Substitutions in a minibinder against a DUF4351 domain-containing protein

The starting design was a 93-residue minibinder that laid its second and third helices against a helical surface of the target, a DUF4351 domain-containing protein from Cyanophyceae. All structures and binding outcomes described here were computed, and none was measured.

Target sequence: MAFSQAFLEWEQATRQEGQQEGQRALILRLLARQVGNLSEETRSQIHTLSIEQLEALADALLDFSTVTDLETWLLNHG

Starting design: SMRLIAKMAIKLGKKVLKKIKNKKIRREGKKLADVLFDALDEAEQGNDPDFLAYALQFLKIILRRTAKKDGKSKAFIQEITDAYDSASAMLAS

In silico complex, binder last:
Amino acid sequence: MAFSQAFLEWEQATRQEGQQEGQRALILRLLARQVGNLSEETRSQIHTLSIEQLEALADALLDFSTVTDLETWLLNHG
Amino acid sequence: SMRLIAKMAIKLGKKVLKKIKNKKIRREGKKLADVLFDALDEAEQGNDPDFLAYALQFLKIILRRTAKKDGKSKAFIQEITDAYDSASAMLAS
Repeated sequence: MAFSQAFLEWEQATRQEGQQEGQRALILRLLARQVGNLSEETRSQIHTLSIEQLEALADALLDFSTVTDLETWLLNHG
Repeated sequence: SMRLIAKMAIKLGKKVLKKIKNKKIRREGKKLADVLFDALDEAEQGNDPDFLAYALQFLKIILRRTAKKDGKSKAFIQEITDAYDSASAMLAS
């Protein structure tokens, strides 16, 4: 593996991590508006979701009414 | 500029909310849109175009859903899509 290729891959992974963290923070803010304050356990679960799962959660959260809706979603999709 | 795009997107979003007739639907839509208005401001102040683009797309989704719940026409909803897609295109150029 070429030296420059390894650095490029590391840089790209770091940028993607920063973008995912911003998206996660926004989704957590929206969830709090929809279902109220989230437990530390629930916040930790959301932190571990893949980007694909976060995008699915972003679509689903618009229909949530209670924290139970979120917890059920996490059991079925997390 | 990111600042101009963010300010226009916020202004447009507020105009869309003013056209929502049902008070409950408008209030629920505004609750979520306000989070995105703040995110747009944060993204431009932090000079973060990728986050700005994400916030634009999410705001578009929230406003379209709010308008659909209020019974707005397909043409009205398409105008929302066109405006926010144009803003995203300007950001990417």

On binder helix 2, Lys31, Leu32, Val35 and Leu36 covered a patch formed by target Leu26, Leu30, Arg33 and Gln34, while Glu42 made a salt bridge with target Arg29. Helix 3 ran from Asp50, hydrogen-bonded to target Gln19, through the aromatic Phe51, Tyr54 and Phe58, to Arg65, which paired with target Asp63. Each variant was compared with its parent sequence, the best design up to that point.

L32F put an aromatic ring in place of a helix 2 leucine that rested against target Leu30 and Gln34. The substitution was annotated as affinity-reducing in the prediction. The variant could not be placed reliably on the target, possibly because a rigid ring did not fit the space that the branched leucine filled.

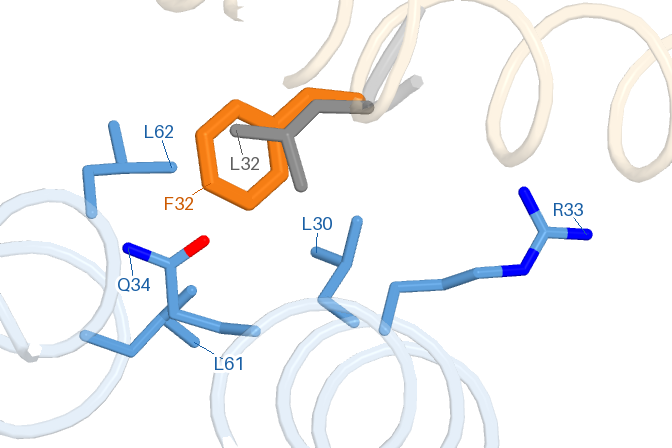
L32F near target Leu30, Arg33, Gln34 and Leu62, with the old side chain in gray, the new one in orange and target residues in blue. Throughout, dashed lines are the polar contacts of just the one model drawn; the text goes by what most predictions agree on, which may be fewer bonds.

V35F/E42Q changed both the valine lying against target Leu30 and Arg33 and the glutamate paired with target Arg29. Our calculations indicated that the pair disfavored complex formation. No dependable binding geometry emerged. Crowding at position 35, loss of the charge at 42, or both could have been responsible.

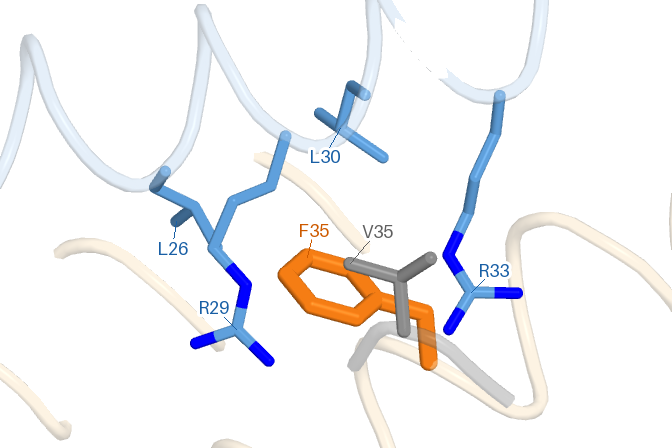
V35F with target Leu26, Arg29, Leu30 and Arg33.

F51Q replaced a helix 3 phenylalanine that contacted target Gly22 and Leu26. Its predicted effect on binding was favorable, and the variant became the parent sequence. Gln51 only grazed target Arg29, but binder Leu32 now reached target Arg33 and Leu62. Binder Tyr54 left target Leu26 and hydrogen-bonded to the backbone of target Gln19, a residue that binder Asp50 released. Removing the ring may have let the helices settle better elsewhere.

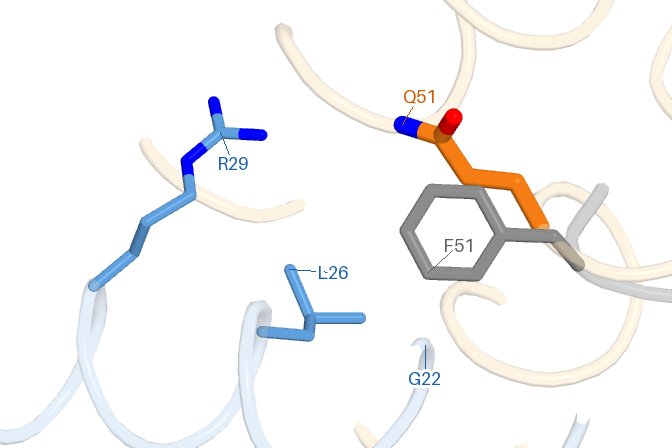
F51Q with target Gly22, Leu26 and Arg29.

F58L shrank a helix 3 residue that, in the new parent, spanned target Gln23, Leu26, Ile27, Glu55 and Ala58. The modelled outcome was a loss of binding. Leu58 kept only Leu26 and Ile27 of that set. Binder Asp50 regained its hydrogen bond to target Gln19, but binder Leu36 and Ile61 lost touch with target Leu26 and Glu55, respectively. Thinner packing may have been the cost in this background.

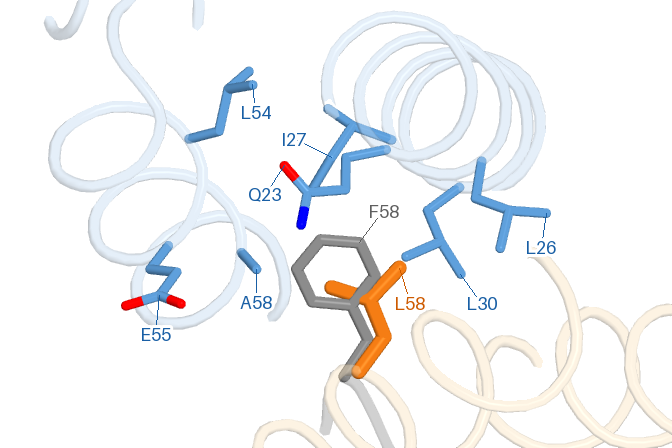
F58L among target Gln23, Leu26, Ile27, Glu55 and Ala58.

R65K exchanged the helix 3 arginine that lay on target Leu62 and formed a salt bridge with target Asp63. The computed annotation was affinity-neutral, and the parent was retained. Lys65 preserved both interactions and added a salt bridge and a backbone hydrogen bond to target Asp59. Either long, positive side chain apparently suited this acidic patch.

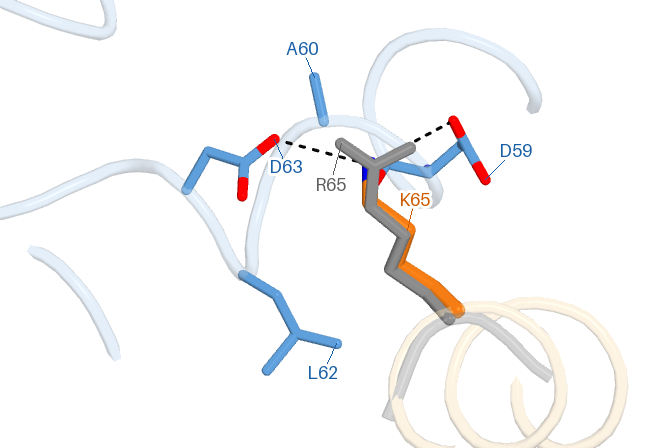
R65K with target Asp59, Leu62 and Asp63.

A55L/I61V altered two helix 3 residues, an alanine that brushed target Leu26 and an isoleucine seated on target Glu55, Ala58 and Asp59. The predicted effect on binding was unfavorable. The binder shifted, bringing Leu55 and Tyr54 onto target Leu26 and Gln51 onto target Gly22. Val61 merely skimmed target Leu62, and binder Leu32 lost target Arg33 and Leu62. Either the added bulk at 55 or the shorter chain at 61 could have unseated the helix.

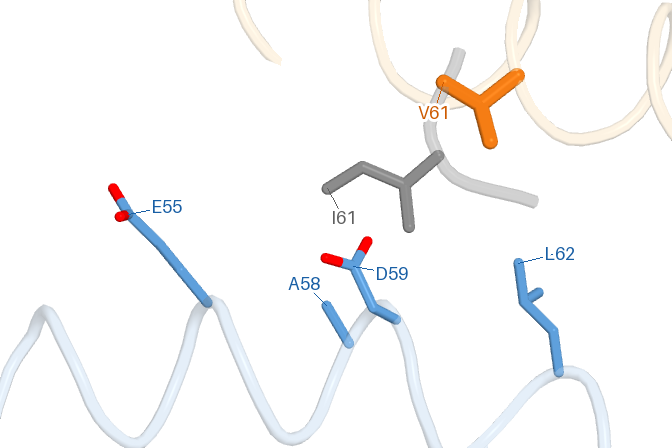
I61V with target Glu55, Ala58, Asp59 and Leu62.

V35A trimmed the helix 2 valine nestled among target Arg29, Leu30 and Arg33. It was annotated as strongly affinity-reducing in the prediction. The model gave no trustworthy complex. Alanine was probably too small to fill the space between the target leucine and the nonpolar stems of the arginines.

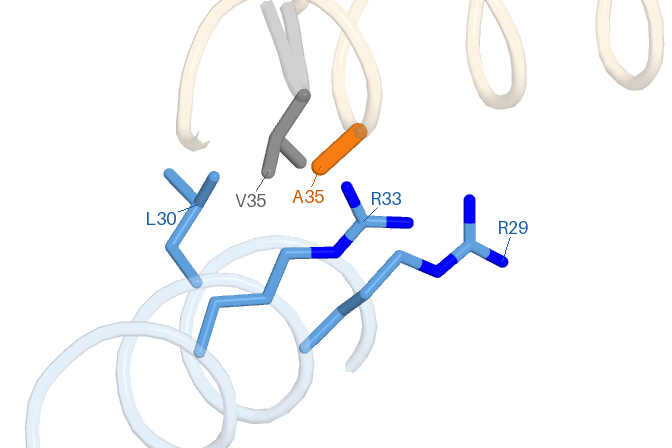
V35A with target Arg29, Leu30 and Arg33.

E28D/L32K shortened a glutamate on the fringe of target Gln34 and Leu62 and replaced the leucine surrounded by target Leu30, Arg33, Gln34, Leu61 and Leu62. Our calculations indicated that this strongly disfavored complex formation. The binder's placement became uncertain. A lysine among leucines and beside an arginine is a plausible cause, although neither substitution was tested separately.

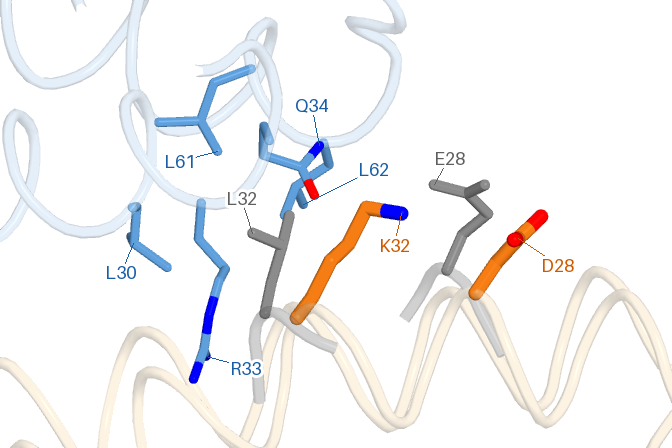
L32K and E28D with target Leu30, Arg33, Gln34, Leu61 and Leu62.

I61L swapped the isoleucine over target Glu55, Ala58 and Asp59 for its isomer. When it was evaluated for binding, the computed call was highly unfavorable. No reliable arrangement of the two chains was found. Since the two residues are alike in size and hydrophobicity, the site seemed to depend on isoleucine's particular shape.

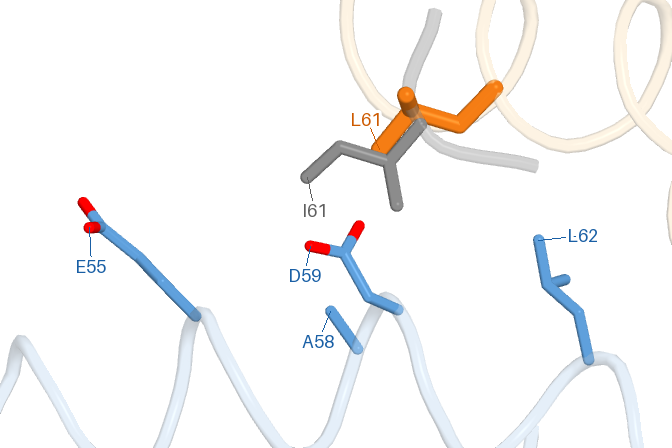
I61L with target Glu55, Ala58, Asp59 and Leu62.

L12A/F58L shortened a helix 1 leucine that had no consistent contact with the target, along with the phenylalanine spanning target Gln23, Leu26, Ile27, Glu55 and Ala58. The modelled outcome was a gain in binding, and both substitutions entered the parent sequence. Leu58 again touched only target Leu26 and Ile27. Binder Ile62 picked up target Leu62, while binder Leu36 lost target Leu26. Because F58L alone had fared worse on the same parent, L12A made the difference in this pairing. The contacts did not show how, though the binder's own helices may have repacked.

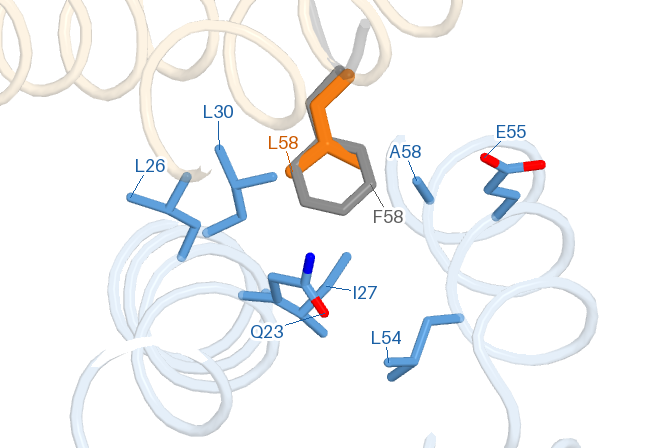
F58L in the L12A/F58L variant, with target Gln23, Leu26, Ile27, Glu55 and Ala58.

V35Y introduced a phenol ring where valine met target Arg29, Leu30 and Arg33. The computed annotation was strongly affinity-reducing. The complex could not be modelled with confidence. Taken with V35A, this suggested a snug site that tolerated neither a gap nor a large ring.

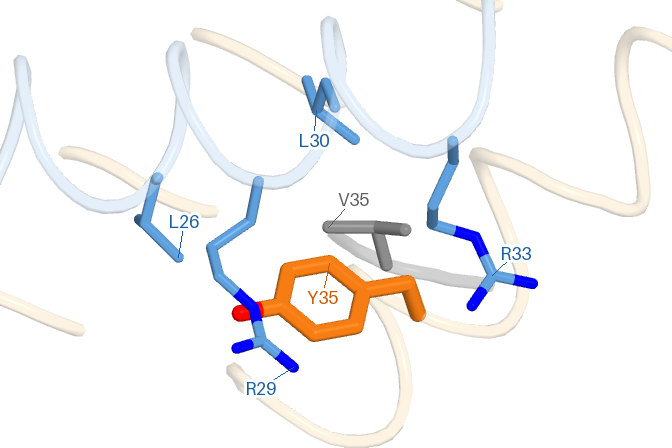
V35Y with target Leu26, Arg29, Leu30 and Arg33.

Y54A removed a helix 3 ring that leaned on target Gln23. Our calculations indicated that it favored complex formation, and it was carried forward. Ala54 sat against target Gly22 and Gln23, and binder Asp50, Gln51 and Leu58 gained contact with target Gly18, Leu26 and Gln23, respectively. Glycines leave a helix surface flat, so a small side chain probably allowed a closer approach.

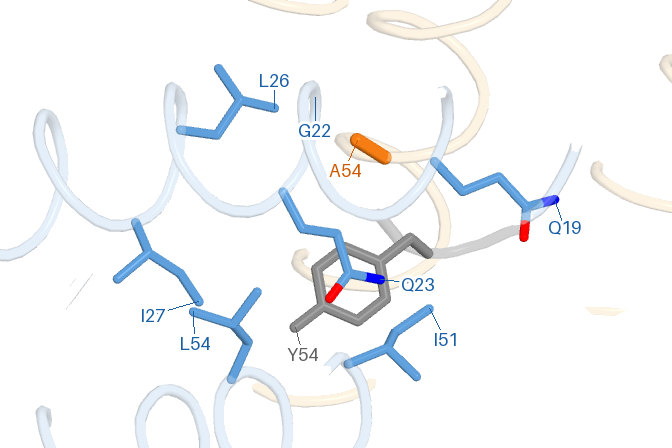
Y54A with target Gln19, Gly22, Gln23 and Leu26.

R65K was tried again on this parent, where the arginine still engaged target Leu62 and Asp63. The predicted effect on binding was neutral, and arginine stayed. Lysine once more kept those partners and added target Asp59, while binder Ile62 lost target Leu62. The positive charge seemed to matter more than which residue carried it.

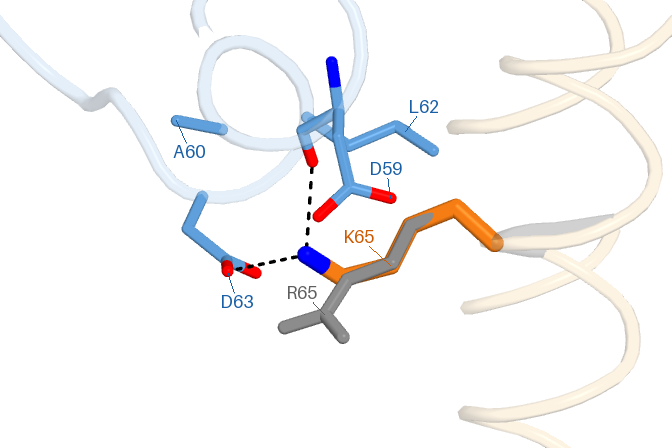
R65K beside target Asp59, Ala60, Leu62 and Asp63.

L36F enlarged the helix 2 leucine lying across target Leu26 and Leu30. The modelled outcome was a large loss of binding. Phe36 reached the same leucines, but binder Leu32 lost target Gln34, binder Ile62 lost target Leu62, and the charge of binder Lys31 moved away from target Arg33. The ring may have wedged the surfaces apart, though these modest changes did not fully explain so large a loss.

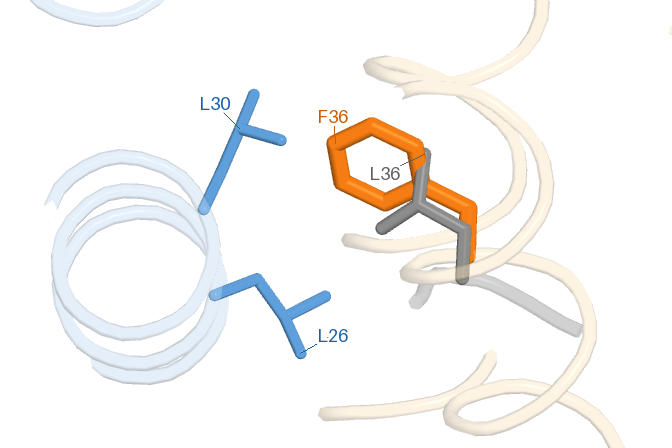
L36F with target Leu26 and Leu30.

D50Y replaced the aspartate near the start of helix 3 that touched target Gly18. It was annotated as affinity-neutral in the prediction and was not kept. Tyr50 spread over target Arg15, Gly18 and Gln19, which suggested that extra contact at this edge of the interface was worth little.

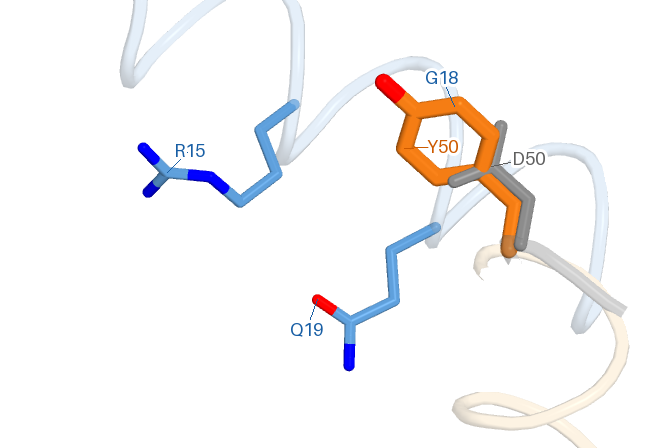
D50Y with target Arg15, Gly18 and Gln19.

D50Q/Q57L changed the same aspartate over target Gly18, together with a glutamine that lay against and hydrogen-bonded to target Glu55. Our calculations indicated that the pair was neutral toward complex formation, so the parent stood. Gln50 stayed on target Gly18. Leu57 contacted target Gln23 and Glu55 without the hydrogen bond, and binder Leu58 lost target Gln23. The new packing may have roughly offset these losses.

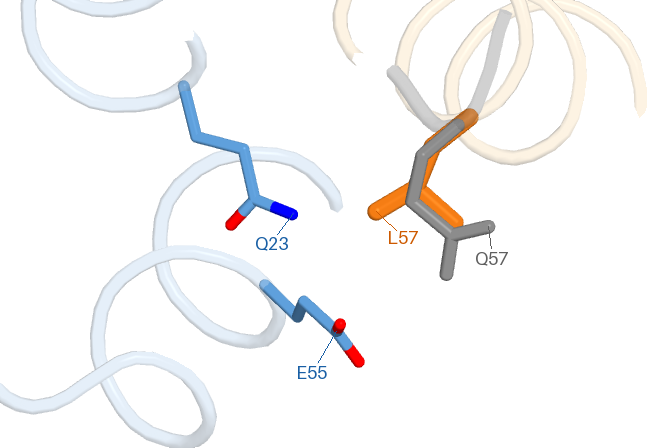
Q57L with target Gln23 and Glu55.

V35W/A54G enlarged the valine among target Arg29, Leu30 and Arg33 and removed the methyl group facing target Gly22 and Gln23. The computed call on binding was highly unfavorable. Trp35 kept valine's partners and reached target Leu26, but binder Lys31 and Leu32 lost target Arg33 and Leu30, respectively. Gly54 made only glancing contact with target Gln23 and Leu26. The indole may have displaced its neighbors, and glycine may have loosened helix 3, but the two effects could not be separated.

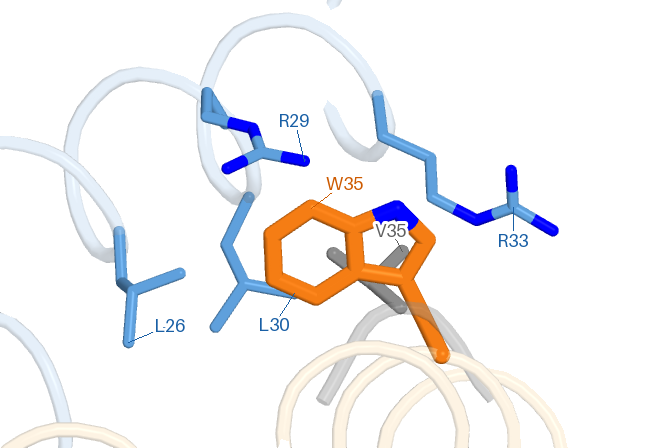
V35W with target Leu26, Arg29, Leu30 and Arg33.

The highest-ranked design of the series carried L12A/F51Q/Y54A/F58L. It was predicted to bind far better than the starting design, and its interface was modelled with confidence.

Final design: SMRLIAKMAIKAGKKVLKKIKNKKIRREGKKLADVLFDALDEAEQGNDPDQLAAALQLLKIILRRTAKKDGKSKAFIQEITDAYDSASAMLAS

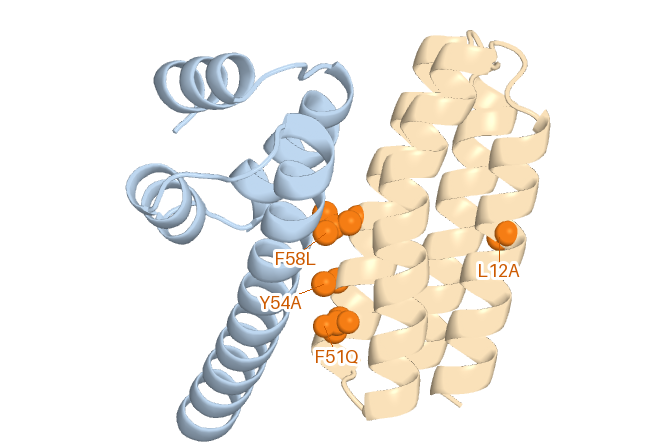
The final complex, with the target in pale blue, the binder in pale orange and the side chains that differ from the start as orange spheres.

Against this target, the predictions favor an aliphatic core of closely matched shape. Binder Leu32, Val35 and Leu36 cover the patch around target Leu26 and Leu30, and binder Ile61 sits over target Glu55, Ala58 and Asp59. Every variant that altered these positions fared worse, so the changes to avoid are aromatic rings at 32, 35 or 36, alanine at 35, leucine at 61 and, less certainly, a charge at 32.

Near target Gly22, the predictions favor less bulk on helix 3, with glutamine at 51 and alanine at 54 in place of aromatic rings. Leucine at 58 was favored only alongside alanine at 12. Around the core, the best model paired binder Glu42 with target Arg29, and binder Arg65 and Lys69 with target Asp63. Position 65 accepted either arginine or lysine, and position 50 tolerated quite different side chains with no predicted gain in binding.